Designing a nanobody against ribosomal protein bS20

The surface covered by this nanobody is a helical face of bS20, a protein of the bacterial small ribosomal subunit. Leucine and isoleucine side chains form a nonpolar patch there, bordered by the charges of glutamate, aspartate and lysine.

Target sequence: MANIKSQKKRNKQNEANRLRNRVVRGSTRTAVAKARTAVVEKQENSEELVLKAIIALDKAAQKGIIHKNNAARKKSHLMKKLAASKQG

Starting nanobody: EVQLVESGGGLVQPGGSLRLSCAASGFTFDKYSVIGWVRRAPGKGEELVARLWILLRRTYYADSVKGRFTISADISKNTAYLQMNSLRVEDTAVYYCARKGFGDDPDDPETIWGQGTLVTVSS

Predicted complex (target, then binder):
């Protein structure tokens, strides 16, 4: 059995990991939302914002904070929306 | 040391072609890289000639070069290219390669510039 010291250390680490993951999910969600808005509004920086959102999705997937299939789907939707916005 | 080195410039007649190369050293081009070519003609300001978003597979070309110039990159050779066809006298300039930085990203805040290569189009 782990002693009381080992349990306290493990609980602190688990709480820190949950907080970090929540922050990363939030910042990733914000980057995706900014990219979607830029594409819909046909902003001149839409390519840059889409690229930043894709980087955030890839980093979150690499860390295991979001599932890589979820990241891949969101990247594909952003790239399709960007391509469609530049045709019209 | 981090640097971009352009090559392939020179003297060419109107209607000719040149291929510029931009080799990175001290860092690598990757799928997230944004690469650009900028030119400066004598007595004129800078003009963005072409840009490549590698991951997005998107390109930009200035109207003055559309259909004549092609930007590309070969990540395995750590090199970007500008193929210049149907050259005109007005294309005479120093051409600079750049890897675009994201100024608000502390991991990649600054654009990396090459030293330039001179292209002269003259009869």

Numbering is sequential along each chain and follows no antibody scheme. All structures and effects on binding described here are computed, not measured.

At the start, all three binding loops (CDRs) meet the target. In CDR1, Y32 lies against target I55 and D58 and hydrogen bonds to D58. In CDR2, W53, L56 and R58 gather around target E47, while L55 rests on target L51 and I54. In CDR3, F102 covers target E48, L51 and K52, and D104 forms a salt bridge with that lysine. Every mutation is in the binder, and each mutant is built from and compared with the current lead, initially the starting nanobody.

Mutant 1. L56I is strongly disfavored by the calculation. The CDR2 leucine sits against target E47, and with isoleucine the nanobody has no reliable placement. The two side chains are equal in size and similarly nonpolar, so shape is the likely cause: isoleucine branches next to the backbone, where it may crowd the loop.

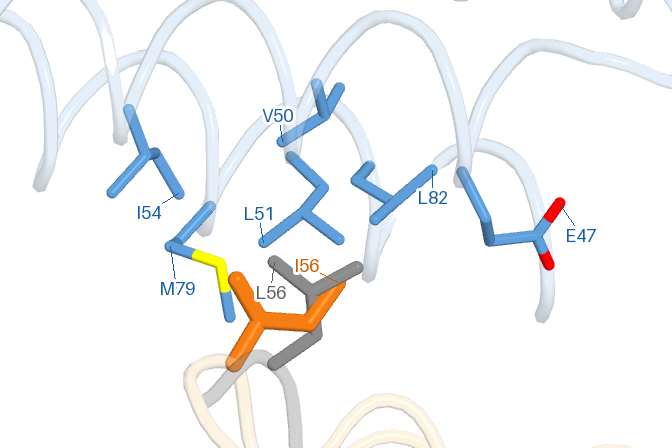
L56I beside target E47, M79 and L82, with the old side chain in gray, the new one in orange and target residues in blue. Here and below, any dashes link polar atoms that lie close in one sampled model; the description keeps to bonds found in a majority of the models.

Mutant 2. With K31N+L56K, predicted affinity falls steeply. Binder K31 only grazes target D58, whereas L56 leans on target E47, and the mutant yields no dependable complex. A lysine near a glutamate looks attractive, but a salt bridge needs suitable geometry to repay the cost of stripping water from both charges. The loss cannot be assigned to either mutation alone.

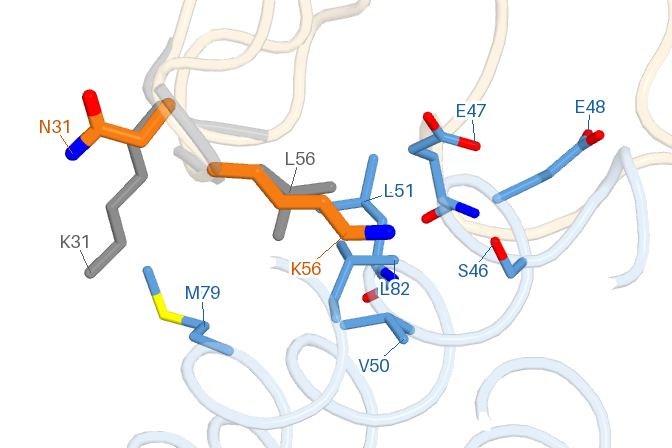
K31N+L56K overlaid on the current lead's pose, with target E47, E48 and L51.

Mutant 3. Y32L is expected to hurt badly. Tyrosine offers a flat ring to target I55 and a hydrogen bond to target D58. Leucine is nonpolar too, but has neither ring nor hydroxyl, and no convincing bound arrangement emerges. Hydrophobicity alone seems insufficient where the nonpolar patch meets a charged edge.

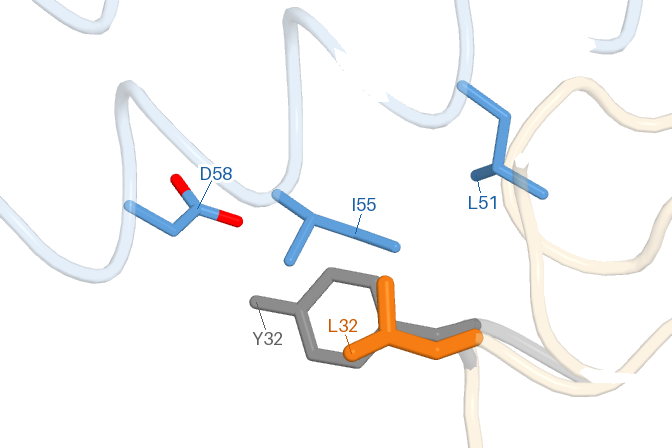
Y32L overlaid on the current lead's pose, near target L51, I55 and D58.

Mutant 4. Y32H is predicted to be very harmful. Histidine is aromatic and can form hydrogen bonds, yet the position of the nanobody becomes uncertain. Being shorter than tyrosine, it plausibly cannot cover target I55 and reach target D58 at once.

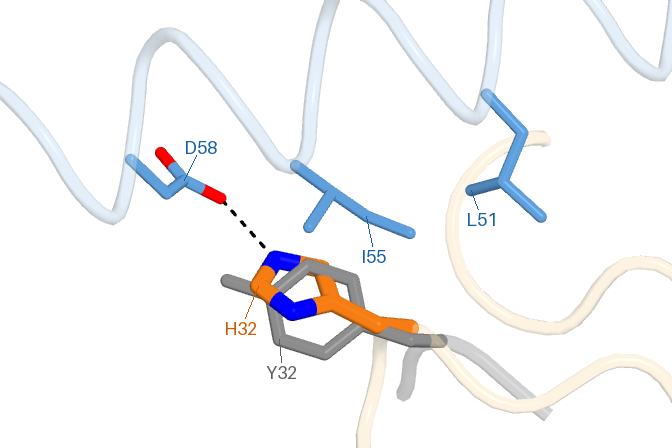
Y32H with target L51, I55 and D58.

Mutant 5. L55A is predicted to be harmless, though no improvement, and is not kept. The binder's leucine contacts target L51 and I54, while alanine merely brushes target L51 and M79. Removing most of this side chain costs little, which suggests that a hydrophobic contact can be present in a structure without contributing much.

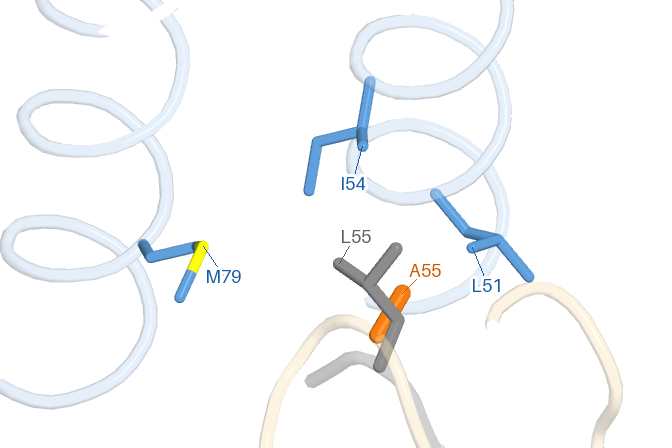
L55A with target L51, I54 and M79.

Mutant 6. Predicted affinity falls sharply with K100D. This CDR3 lysine makes only marginal contact with target E48, but the aspartate version cannot be placed with confidence. Charges act over a distance, so the reversal probably turns attraction to the glutamate into repulsion.

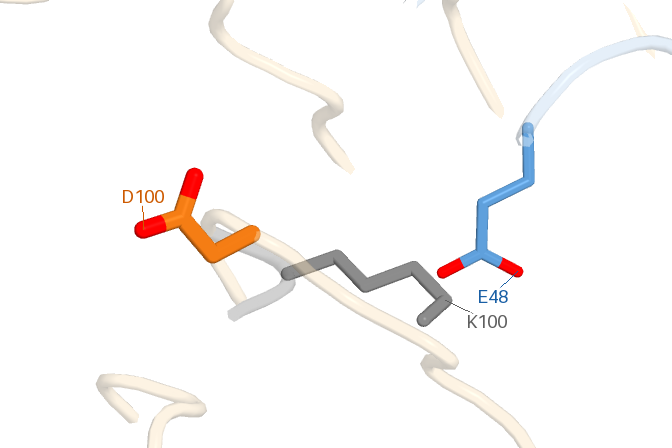
K100D overlaid on the current lead's pose, near target E48.

Mutant 7. K31Y leaves predicted affinity about where it is, and the current lead stays. The lysine's glancing contact with target D58 gives way to a tyrosine with no consistent partner on the target. A large aromatic side chain presumably adds little when it has no surface to lie against.

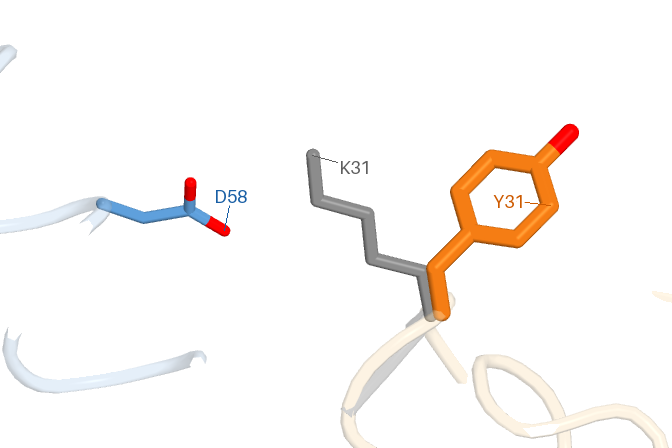
K31Y with target D58.

Mutant 8. The calculation heavily disfavors L56H. A flat, polar ring replaces the leucine next to target E47, and no trustworthy complex results. Together with the isoleucine result, this suggests a site that depends on leucine's particular shape, and perhaps on its nonpolar character as well.

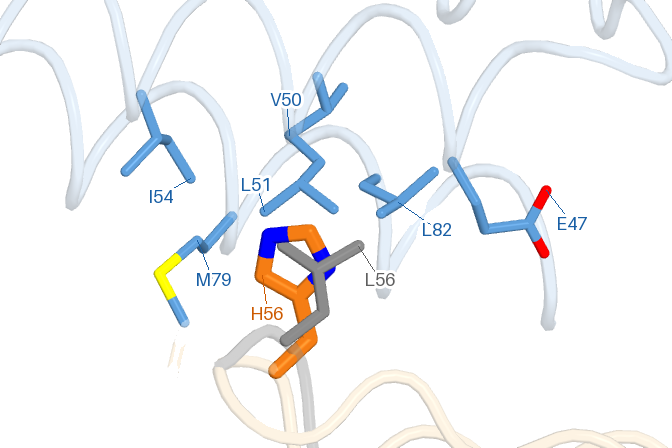
L56H overlaid on the current lead's pose, near target E47, M79 and L82.

Mutant 9. Y32R is expected to hurt a great deal. Arginine could in principle pair with target D58, the tyrosine's hydrogen bond partner, but the model settles on no clear binding mode. A flexible, charged chain is probably a poor substitute for a rigid ring over target I55.

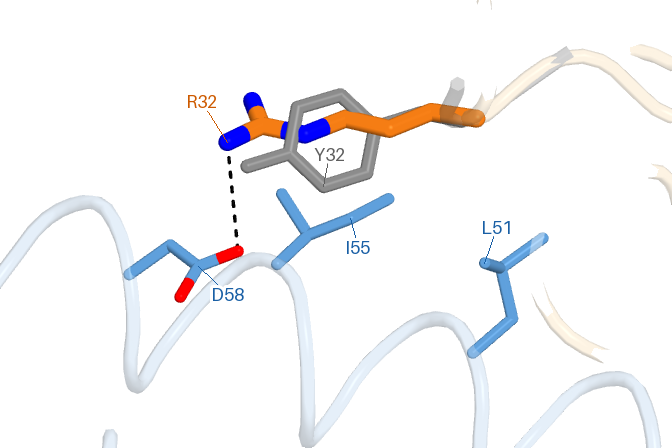
Y32R with target L51, I55 and D58.

Mutant 10. For Y32M+V34M, predicted affinity falls far below that of the current lead. Methionine at binder position 32 cannot reproduce tyrosine's hydrogen bonding to target D58, and at position 34 it lengthens a side chain that just reaches target L51. The mutant has no credible placement. Losing Y32 could suffice to explain this, so the effect of V34M stays unknown.

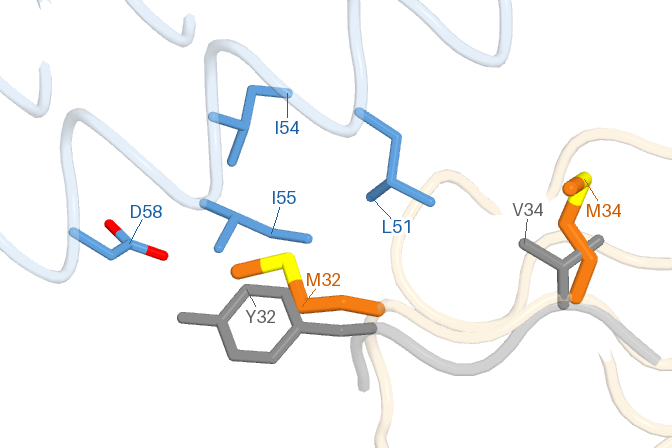
Y32M+V34M overlaid on the current lead's pose, near target L51, I54, I55 and D58.

Mutant 11. F102Y is favored by the calculation and becomes the current lead. Phenylalanine lies across target E48, L51 and K52, whereas tyrosine settles against target I55. Elsewhere in CDR3, binder D108 gains a salt bridge with target K59. The added hydroxyl may shift the ring and its loop, so the benefit need not arise at the mutated residue itself.

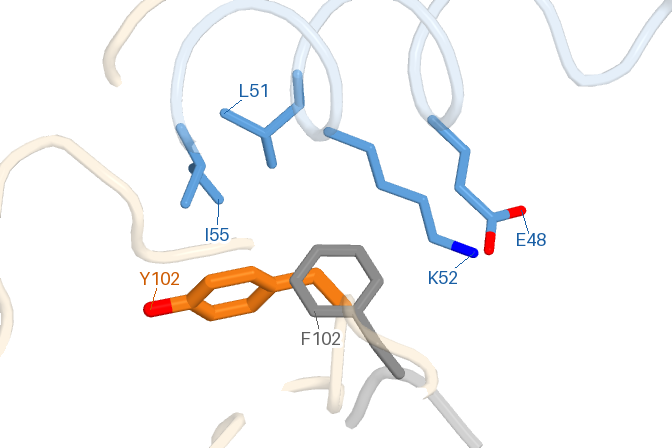
F102Y with target E48, L51, K52 and I55.

Mutant 12. K100N is predicted to be severely harmful. The lysine is still only lightly in touch with target E48, yet a neutral amide in its place leaves the complex poorly defined. Repulsion therefore cannot be the whole explanation at this position. Both asparagine and aspartate lack lysine's positive charge and reach, either of which may matter.

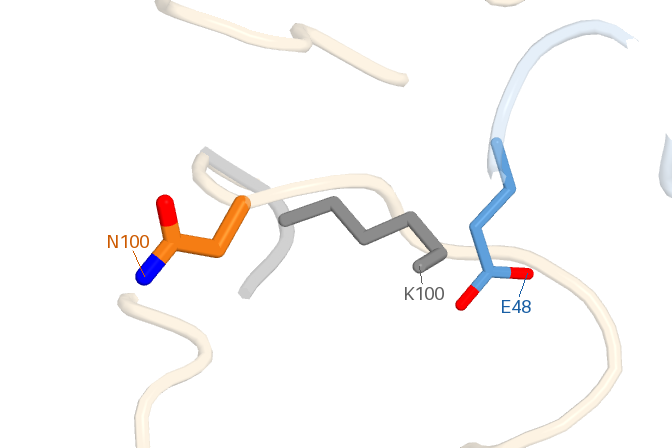
K100N overlaid on the current lead's pose, near target E48.

Mutant 13. With V34I+W53F, predicted affinity rises, and both mutations join F102Y in the current lead. Isoleucine, one carbon larger than valine, turns a slight touch on target L51 into firm contact. Phenylalanine, though smaller than tryptophan, meets target E48 as well as E47. Binder Y32 now also reaches target L51, and binder Y102 adds target E48 and K52. Binder R58 is no longer close to the like charge of target K86. Against this, binder L56 loses contact with target L82, and binder D104 loses its salt bridge to target K52. A closer overall fit seems to outweigh these losses, but neither mutation can be credited separately.

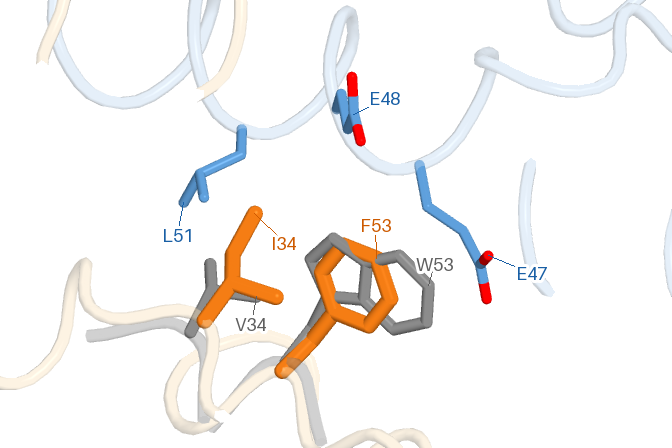
V34I+W53F with target E47, E48 and L51.

Mutant 14. Y102F is predicted to be roughly neutral, so the current lead keeps its tyrosine. Either ring contacts target E48, L51, K52 and I55, although with phenylalanine binder Y32 loses touch with target L51. The hydroxyl that is favored in mutant 11 appears dispensable once I34 and F53 are present. The value of a mutation can depend on the residues around it.

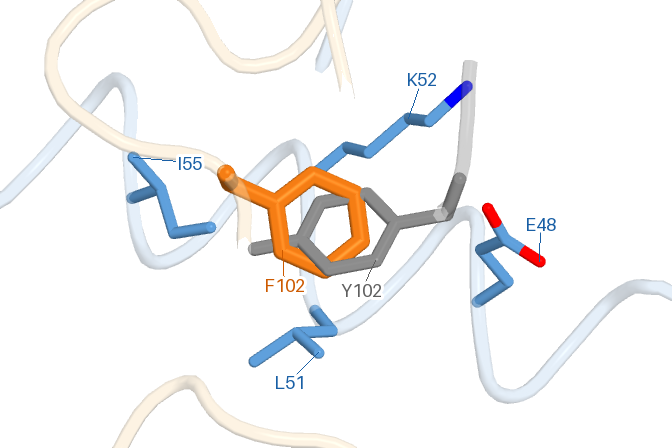
Y102F with target E48, L51, K52 and I55, the current lead overlaid on the mutant's pose.

Mutant 15. L56D+G101Y is strongly disfavored by the calculation. Binder L56 now rests against target E47 and M79, and binder G101 skims target E48. The mutant gives no reliable structure of the complex. Aspartate would put a negative charge beside a glutamate, while tyrosine adds bulk and restricts the backbone where glycine leaves it free. Either could be responsible.

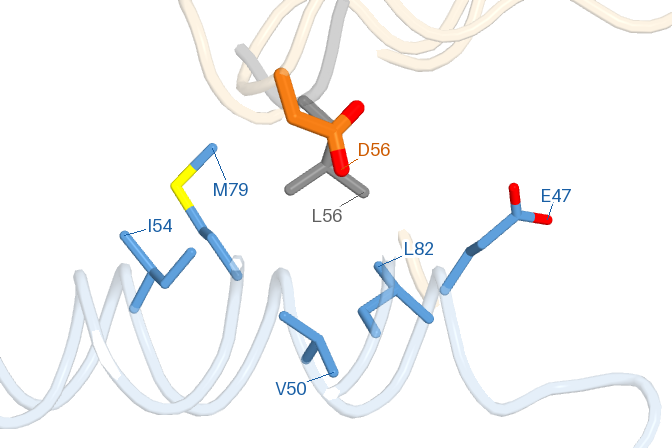
L56D overlaid on the current lead's pose, near target E47, M79 and L82.

Mutant 16. Y32V+F53R is expected to hurt severely. It removes two rings, one spanning target L51, I55 and D58 and the other lying against target E47 and E48, and the bound position becomes doubtful. Whatever attraction arginine has for those glutamates does not rescue it. Since every other replacement of Y32 also fares badly, F53R cannot be judged by itself.

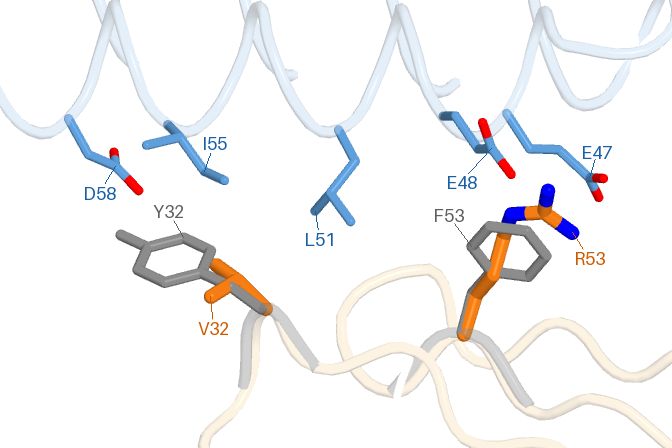
Y32V+F53R overlaid on the current lead's pose, near target E47, E48, L51, I55 and D58.

The best design overall is mutant 13, which carries V34I+W53F+F102Y. The calculation favors it greatly over the starting nanobody and models its interface with confidence.

Final sequence: EVQLVESGGGLVQPGGSLRLSCAASGFTFDKYSIIGWVRRAPGKGEELVARLFILLRRTYYADSVKGRFTISADISKNTAYLQMNSLRVEDTAVYYCARKGYGDDPDDPETIWGQGTLVTVSS

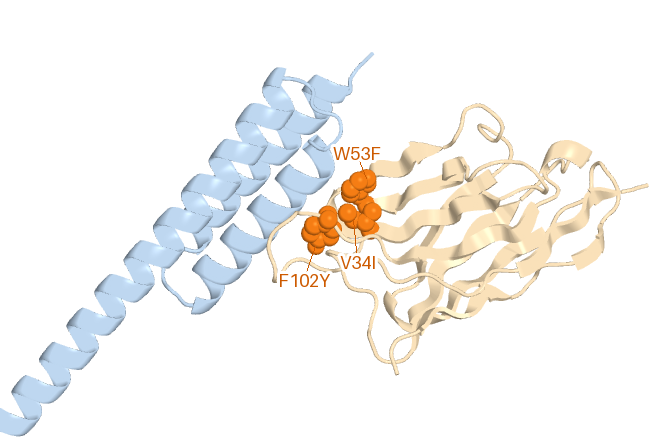
The whole final complex, with the target in pale blue, the binder in pale orange and the side chains of V34I+W53F+F102Y as orange spheres.

On this face of bS20, the predictions favor a binder that keeps Y32, L56 and K100. Tyrosine at 32 covers target L51 and I55 while hydrogen bonding to target D58. Leucine at 56 fits against target E47 and M79, where even its isomer is disfavored. Lysine at 100 forms a salt bridge with target E48 in the final model. Further charge pairs, untested by mutation, join binder R58 to target E47 and binder D105 and D108 to target K52.

Around these residues, the predictions favor isoleucine at binder position 34 together with phenylalanine at 53, and an aromatic ring at 102, where tyrosine and phenylalanine do about equally well in the final setting. Binder positions 31 and 55 appear more forgiving, accepting tyrosine and alanine respectively. The changes to avoid, by these predictions, are replacing Y32 or L56, even with a charge that complements a nearby target residue, and trading K100 for a short neutral or acidic side chain.